# Changing an antibody Fv against a DUF4160 protein

The target is a bacterial DUF4160 domain-containing protein.

Target sequence: MPEVLRKQGFTFYFFSDEHLPIHIHVRKGDGEARFEFTNDGKVELKRSVNMKVSELKTAQILAEAYQDEIIDEWVKYFNK

Starting Fv, numbered sequentially along each chain: VH: QVQLVQSGAEVRKPGASVTVSCKTSGYTSRVLSAVWVRQAPGQGLEWMGVINTKNGRSYFAQKFKGRVTLTRDTSTSTVFMELSSLRSDDTAIYYCARRFVNVDDDEPLSDRMFWGQGTLVTVSS VL: DIVMTQSPLSLPVTPGEAASISCRSSQSLLSGSIIIYLDWYLQKPGQSPQLLIYLVDNRFTGVPHRFSGSGSGTEFTLKISRVEAEDVGVYYCMQSSGLPTFGQGTKVEIK

Computed backbone of the complex, before any changes:
């Protein structure tokens, strides 16, 4: 599971056999979340476990800010 | 300081096209997608579309599909909105807006939004 | 498209009084998550819009604490605890759960 970035105590990573739409997994402590990237550039929270609303809002902003890097890494990882 | 400066007012006849530009200056943060919103005289805000300025992908409100084109020039930090087949009910102030996120490790995460000054487009016969 | 309906459309207030603006969506803004993409904007007379509240209840940078947001599902509220003269203008809710759409606006003015 490749790590894509770490910021503000969050770890962003991919699972090894993921499918479209492009998405990212996020971990902080024992909390987990999954965000999807839509064609219009939106980042949408799809699932979370053990993560506070304040943490999810921060993770949302980070995923938006690093959207291009995450998408570039998705393409590299799943299209090799 | 971050500024979004739009091109000047335009007058057009029905059936013509218009292009409004929006230049971003003074930023040192990550810049998110550019959004276009319009406001007809005495009316509310209407979302038109969004462009991802890195990859150029665009998405539009259904009302504007086929008439709106969004483009960008990354070398000048400028985004463009072209509206074609103009009608008198396209008379409005057109706004660009952008969200800026500072992710500098030495500072708390910050999230700011800036709007251009608006561009009046008048469509009259 | 998700239709956003604001109420009231006109809100005359006396300075120092509380004000409350409702926004109702034509469908639930819940997408299987606890984050709801509902924002509030203020457009002061002669100015560009400005973001007040994002994600239902978060004050944007520099927004006074007298502004607060709440709601879930299809019902959302913006409250101003004590209206000041500088708060006049038109308030819009906007959802971005689907294709972004604004409410019609609520004009707040001093009576």
């Amino acid at each position: 599971m490749p790590e894509v970035l770490r910021k503000q105590g969050f770890t962003f990573y991919f699972f090894s056999d993921e499918h479209l739409p492009i998405h990212i997994h996020v971990r902080k402590g024992d909390g987990e979340a999954r965000f999807e990237f839509t064609n219009d550039g939106k980042v949408e929270l799809k699932r979370s476990v053990n993560m506070k609303v304040s943490e999810l809002k921060t993770a949302q902003i980070l995923a938006e800010a690093y959207q291009d890097e995450i998408i570039d890494e998705w393409v590299k990882y799943f299209n090799k | 300081q971050v500024q979004l400066v739009q091109s000047g007012a335009e007058v057009r006849k029905p059936g013509a096209s218009v292009t409004v530009s929006c230049k971003t200056s003074g930023y040192t943060s990550r810049v998110l997608s550019a959004v276009w919103v319009r406001q007809a005289p005495g009316q509310g805000l209407e979302w038109m579309g969004v462009i991802n300025t890195k990859n150029g992908r665009s998405y539009f409100a259904q009302k504007f599909k086929g008439r709106v084109t969004l483009t960008r020039d990354t070398s000048t930090s400028t985004v463009f909105m072209e509206l074609s087949s103009l009608r008198s009910d396209d008379t409005a102030i057109y706004y660009c807006a952008r969200r800026f996120v500072n992710v500098d490790d030495d500072e708390p995460l910050s999230d700011r939004m800036f709007w251009g000054q608006g561009t009046l487009v008048t469509v009259s016969s | 498209d998700i239709v956003m309906t604001q109420s009231p459309l006109s809100l005359p207030v006396t300075p120092g009084e509380a004000a409350s603006i409702s926004c109702r969506s034509s469908q639930s803004l819940l997408s299987g998550s606890i984050i709801i993409y509902l924002d509030w904007y203020l457009q002061k007379p002669g100015q560009s819009p400005q973001l007040l509240i994002y994600l239902v209840d978060n004050r944007f940078t520099g927004v006074p604490h007298r502004f607060s947001g709440s709601g879930s599902g299809t019902e959302f509220t913006l409250k101003i605890s004590r209206v000041e003269a500088e708060d006049v203008g038109v308030y819009y809710c906007m959802q971005s759960s689907g294709l972004p759409t604004f409410g019609q606006g609520t004009k707040v003015e001093i009576k």

All structures here are computer predictions, and every outcome is calculated from their interfaces rather than measured.

## Round 1: heavy R30M and light S96D

Q: What happens with heavy R30M in CDR-H1 and light S96D in CDR-L3?

A: The pair is strongly disfavored by the calculation, and the starting Fv remains the working design. Heavy R30 lies against target A65 and Y66 and forms a salt bridge with target E69, which methionine cannot do. The backbone of light S96 hydrogen-bonds to target K42. The variant cannot be placed reliably, so its contacts are unknown.

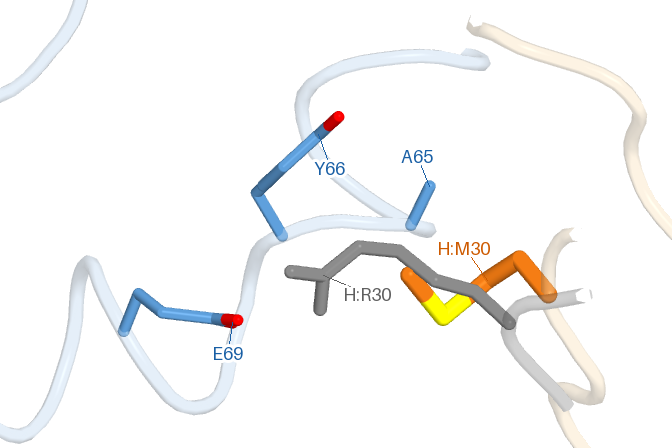
Heavy R30M near target A65, Y66 and E69, with the old side chain gray, the new one orange and target residues blue. The close-ups each come from a single predicted structure, whose polar contacts are dashed; only those that persist from model to model count as bonds in the text.

## Round 2: light I35L and G98S

Q: How do light I35L in CDR-L1 and light G98S in CDR-L3 fare?

A: They give a much better predicted binder, which becomes the working design. Light L35 keeps isoleucine's hydrophobic contacts with target L45 and L56. Light G98 only grazes target K42, whereas serine hydrogen-bonds to it through its backbone. Hydrogen bonds from light Y37 to target V43 and from light L55 to target K57 disappear. A better loop fit may outweigh those losses, but neither change can be credited alone.

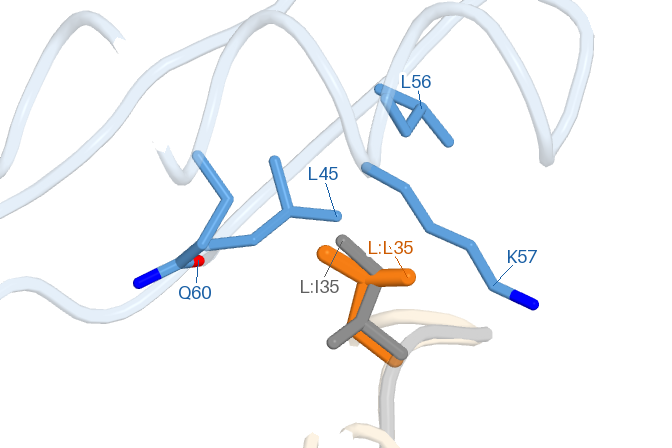
Light I35L with target L45, L56, K57 and Q60.

## Round 3: heavy Y59F and light S98N

Q: What comes of heavy Y59F in CDR-H2 with light S98N?

A: Predicted binding is essentially unchanged, and neither change is kept. Without its hydroxyl, the heavy 59 ring still meets target D40 and also reaches target N39. Light N98 preserves the backbone bond to target K42, suggesting that this contact does not need serine's side chain.

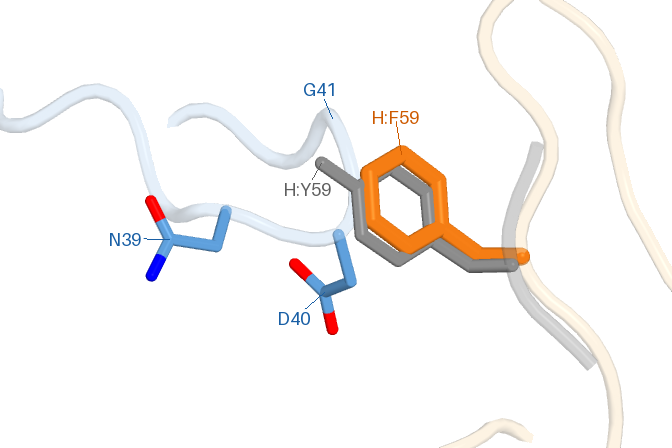
Heavy Y59F with target N39, D40 and G41.

## Round 4: heavy K54S and light Y37N

Q: What do heavy K54S in CDR-H2 and light Y37N in CDR-L1 do?

A: They are predicted to weaken binding greatly and are dropped. Heavy S54 trades lysine's salt bridge with target E69 for a hydrogen bond to target D68. Light Y37 rests against target E44 and Q60 and hydrogen-bonds to Q60 and the target L45 backbone, whereas asparagine only brushes Q60. Light S33 also loses its bond to that backbone. Both replacements probably lack the necessary reach.

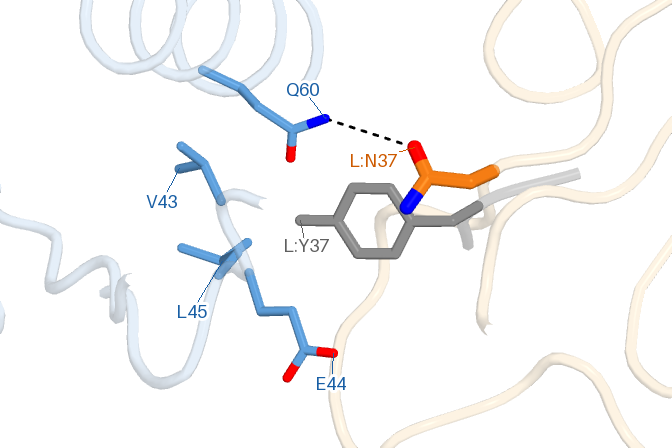
Light Y37N with target V43, E44, L45 and Q60.

## Round 5: light S33T and Y37S

Q: How does CDR-L1 respond to light S33T and Y37S?

A: The result is a poorer predicted binder, so the working design stands. Light T33 touches target L45 and K46 but lacks serine's hydrogen bond to the L45 backbone. Light S37 makes none of tyrosine's contacts. A hydroxyl alone seems insufficient there without the ring that carries it to the target.

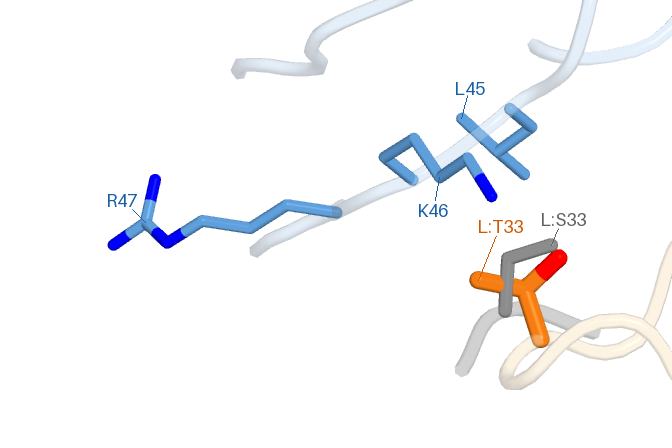
Light S33T with target L45, K46 and R47.

## Round 6: heavy V103L and light S96M

Q: What follows from heavy V103L in CDR-H3 with light S96M?

A: The calculation disfavors them by a wide margin, and both are discarded. Heavy V103 nestles among target K7, L62 and Y66, while leucine retains only Y66. Heavy D104 and E107 also lose their backbone bonds to target Q8. Light M96 keeps the backbone bond to target K42. The larger leucine may unsettle CDR-H3, though it is not tested alone.

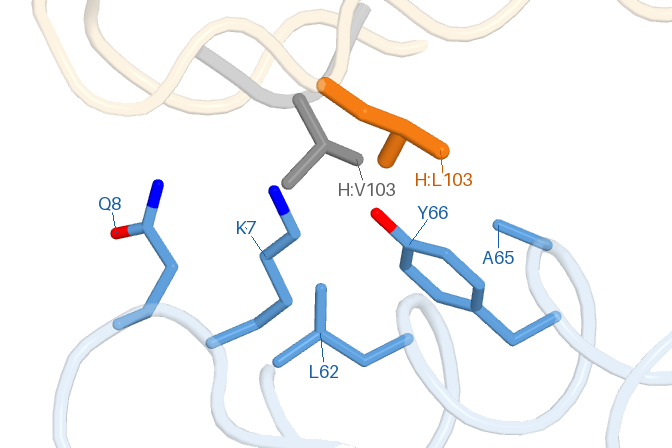
Heavy V103L with target K7, Q8, L62, A65 and Y66.

## Round 7: light L55A and S97R

Q: What is the effect of light L55A in CDR-L2 and light S97R in CDR-L3?

A: They are predicted to weaken binding and are not kept. Alanine gives up light L55's contact with target K57. Light S97 only skims target K42, and arginine does little more, brushing target D40 and K42 without a salt bridge. CDR-L1 gains contacts, but heavy L32, Y59 and V101 lose theirs with target E64, D40 and I61, respectively.

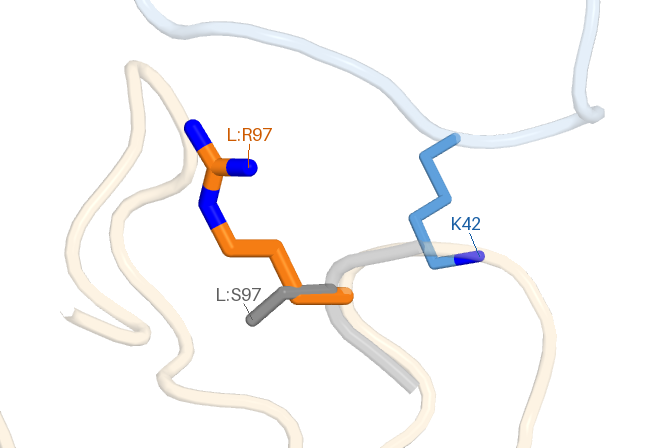
Light S97R with target K42, the old binder superimposed on the new pose.

## Round 8: heavy D111G and light Y37N

Q: What happens when heavy D111G in CDR-H3 accompanies light Y37N?

A: This is a far poorer predicted binder, and it is set aside. With no dependable placement, its contacts cannot be read. Heavy D111 only grazes target I61, so losing light Y37's bonds to target L45 and Q60 is the more obvious suspect. Glycine could also make CDR-H3 too flexible.

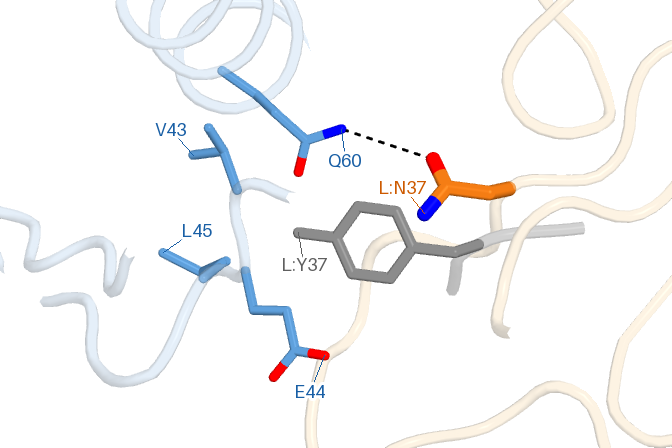
Light Y37N with target V43, E44, L45 and Q60.

## Round 9: heavy K54R and light D57H

Q: How do heavy K54R and light D57H, in CDR-L2, compare with the working design?

A: The calculation disfavors them, so neither carries forward. Heavy R54 reproduces lysine's contact with target D68 and salt bridge with target E69. Light H57 loses aspartate's salt bridge with target K57 and merely brushes target V53. That missing charge pair is the likelier cost.

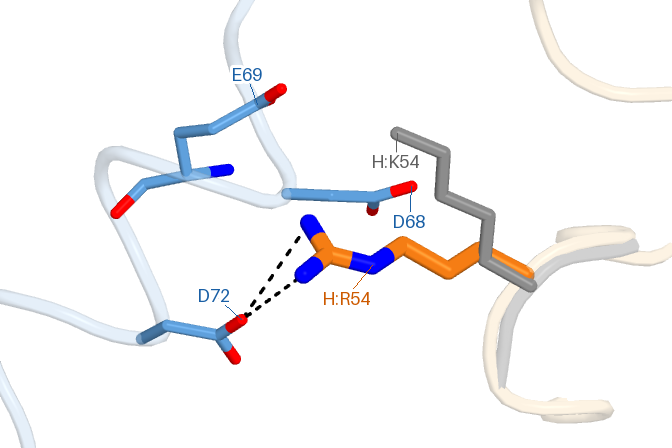
Heavy K54R with target D68, E69 and D72.

## Round 10: heavy R30N and light L35K

Q: What results from heavy R30N with light L35K?

A: Predicted binding weakens sharply, and the working design stays. No trustworthy pose emerges, so any explanation rests on the old contacts. Asparagine cannot replace heavy R30's salt bridge with target E69, and lysine puts a charge where light L35 meets the hydrophobic target L45 and L56.

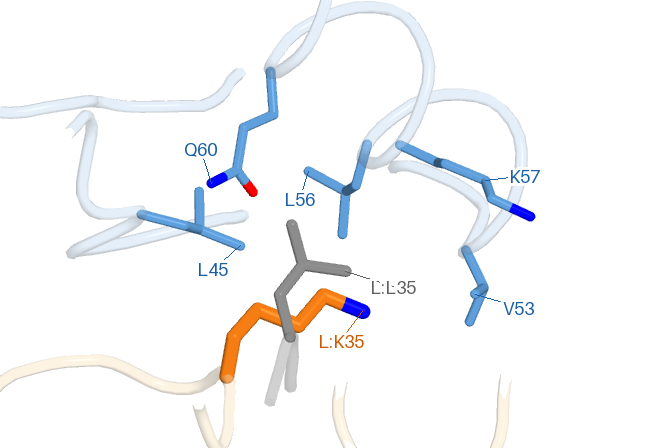
Light L35K with target L45, V53, L56, K57 and Q60.

## Round 11: light S33M and Y37P

Q: What do light S33M and Y37P do together?

A: They make a poorer predicted binder and are dropped. Light M33 touches target E44 instead of bonding to the target L45 backbone. Light P37 has no lasting contact in place of tyrosine's, and light I34 loses target L56. Neither new side chain can hydrogen-bond to the target's strand, which may explain the decline.

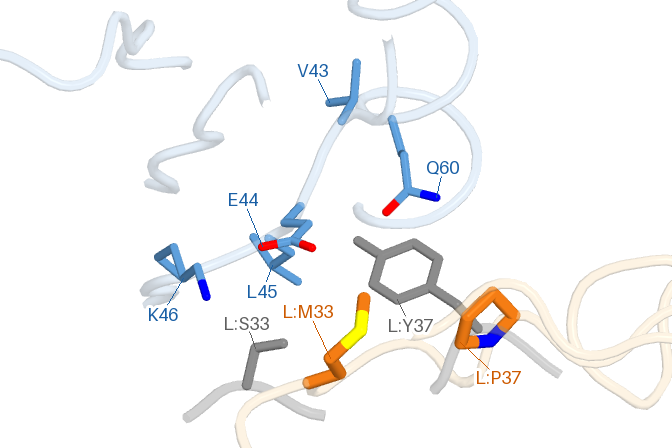
Light Y37P and S33M with target V43, E44, L45, K46 and Q60.

## Round 12: heavy K54S and D111F

Q: How does heavy K54S fare alongside heavy D111F?

A: The pair is disfavored by the calculation and is not retained. Heavy S54 touches and hydrogen-bonds to target D68, but the salt bridge with target E69 again goes. Heavy F111 finds no consistent partner where aspartate grazed target I61, and heavy V103 loses target L62. The ring apparently offers nothing here to offset those losses.

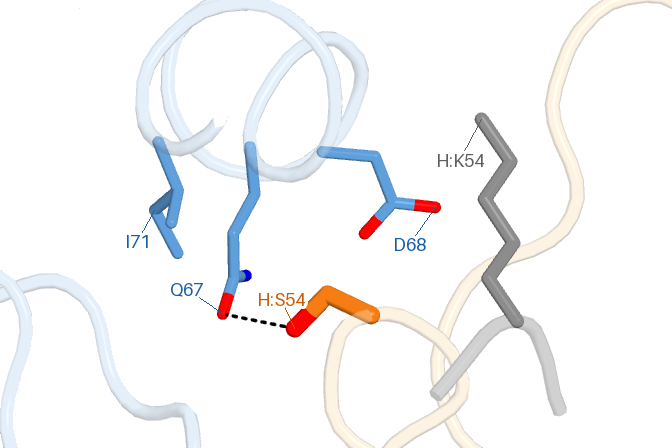
Heavy K54S with target Q67, D68 and I71, the old binder superimposed on the new pose.

## Round 13: heavy N52R and V103T

Q: What comes of heavy N52R in CDR-H2 with heavy V103T?

A: They are predicted to strengthen binding, and both enter the working design. Heavy N52's hydrogen bond to target D68 becomes a salt bridge, and arginine also bonds to the target E64 backbone. Heavy T103 loses valine's contact with target K7 but keeps L62 and Y66, adding a hydrogen bond to Y66 and a backbone bond to target Q8. Positive charge plausibly suits this acidic helical surface, while threonine offers valine's shape plus a hydroxyl. Their separate contributions are unknown.

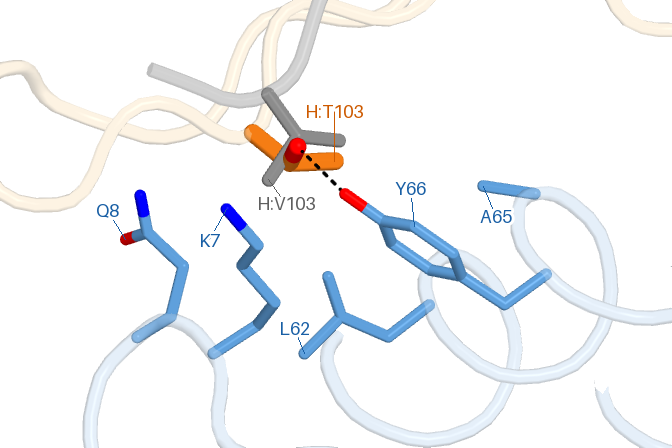
Heavy V103T with target K7, Q8, L62, A65 and Y66.

## Round 14: heavy T103L and L109H

Q: How does CDR-H3 respond to heavy T103L and L109H?

A: The variant is a poorer predicted binder and is discarded. Heavy L103 still touches target L62 and Y66 but loses both of threonine's hydrogen bonds. Heavy L109 lies against target Q8, T58 and I61, and the more polar histidine holds none of them. Heavy R99 also loses its salt bridge with target E64. Both changes may loosen the loop's fit.

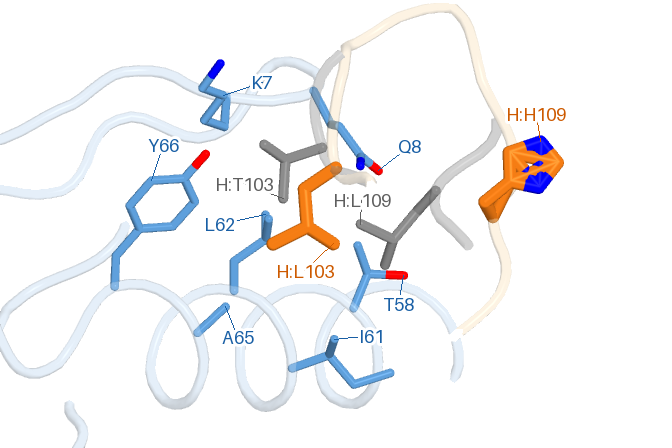
Heavy T103L and L109H with target K7, Q8, T58, I61, L62, A65 and Y66.

## Round 15: heavy D104K and light S33G

Q: What happens with heavy D104K in CDR-H3 and light S33G?

A: Binding is predicted to weaken, so the working design holds. Heavy K104 keeps the backbone bond to target Q8 despite the charge reversal. Light G33 loses serine's bond to the target L45 backbone and its contact with L45 and K46. That is the more visible loss, although the new charge could also matter.

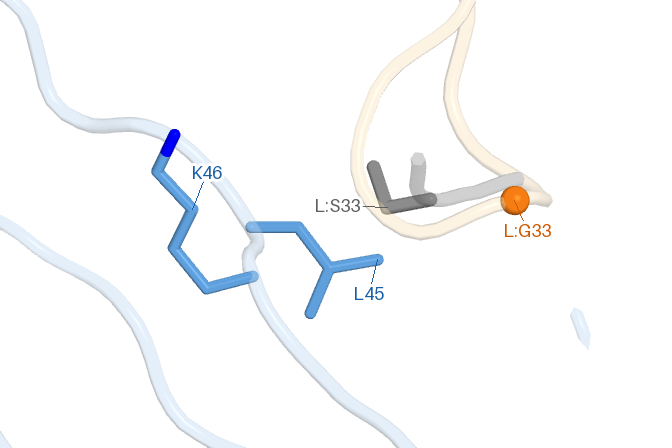
Light S33G with target L45 and K46.

## Round 16: heavy D111F and M113E

Q: What is the effect of heavy D111F with heavy M113E, both in CDR-H3?

A: The calculation favors the pair, which joins the working design. Heavy F111 rests against target I61, as aspartate now does, and a nonpolar ring may suit that partner better. Heavy 113 makes no persistent target contact before or after. The pose shifts: light G32 gains a backbone bond with target L45 and light S33 bonds to target Q60, while heavy R52 and N55 lose some contacts. D111F is also in the disfavored round 12 pair, so any benefit may depend on context, and the contacts do not fully explain the gain.

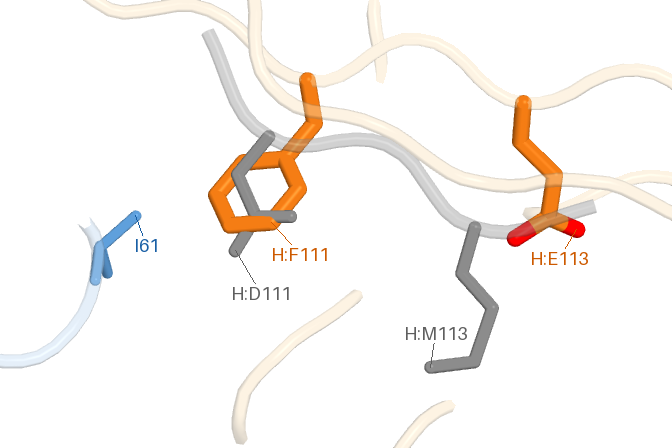
Heavy D111F and M113E with target I61.

## Round 17: heavy L109P and light L99G

Q: How do heavy L109P and light L99G, in CDR-L3, fare?

A: They yield a poorer predicted binder and are not kept. Heavy P109 retains leucine's contacts with target Q8, T58 and I61 and adds L62, while light 99 has no regular target contact either way. The contacts do not explain the decline, though proline and glycine could both alter loop shape.

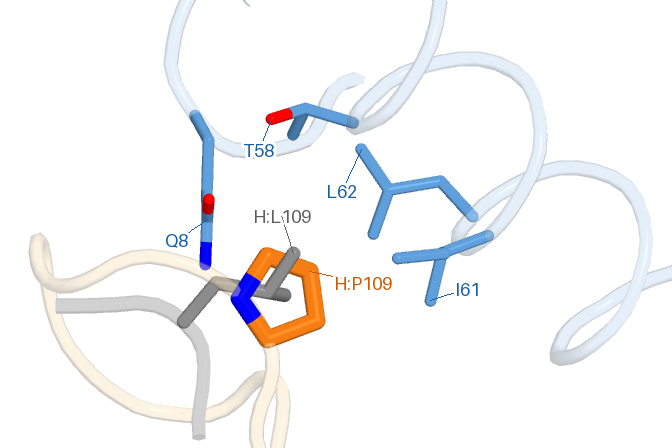
Heavy L109P with target Q8, T58, I61 and L62.

## The resulting design

The best design comes from round 16 and carries light I35L and G98S with heavy N52R, V103T, D111F and M113E. It is a far better predicted binder than the start, with a confidently modelled interface.

Final sequence: VH: QVQLVQSGAEVRKPGASVTVSCKTSGYTSRVLSAVWVRQAPGQGLEWMGVIRTKNGRSYFAQKFKGRVTLTRDTSTSTVFMELSSLRSDDTAIYYCARRFVNTDDDEPLSFREFWGQGTLVTVSS VL: DIVMTQSPLSLPVTPGEAASISCRSSQSLLSGSILIYLDWYLQKPGQSPQLLIYLVDNRFTGVPHRFSGSGSGTEFTLKISRVEAEDVGVYYCMQSSSLPTFGQGTKVEIK

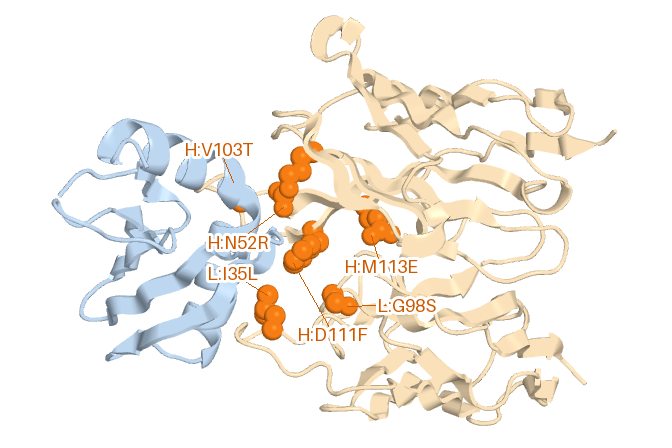
The whole final complex, with the target pale blue, the binder pale orange and side chains that differ from the start as orange spheres.

## What this target wants from a binder

The predictions favor long, positive side chains facing the target's acidic helical surface: heavy R30 at target E69 and heavy R52 at target D68. In CDR-H3 they favor a compact hydroxyl-bearing residue, heavy T103, beside target L62 and Y66, and nonpolar heavy L109 and F111 against target I61. Heavy 103, 104 and 107 hold target Q8 through backbone hydrogen bonds.

On the light chain, they favor hydrophobic I34 and L35, which between them cover target L45, L56, K57 and Q60, and backbone bonds from G32 and S97 to target L45 and K42. Light S33 and Y37 supply hydrogen bonds, finally to target Q60 and E64, and every variant replacing either is disfavored.

The predictions argue against shrinking light Y37, putting a charge at light 35, placing leucine at heavy 103, replacing heavy L109, or removing the charge from heavy R30, heavy K54 or light D57. Because all changes come in pairs, each of these preferences is an inference.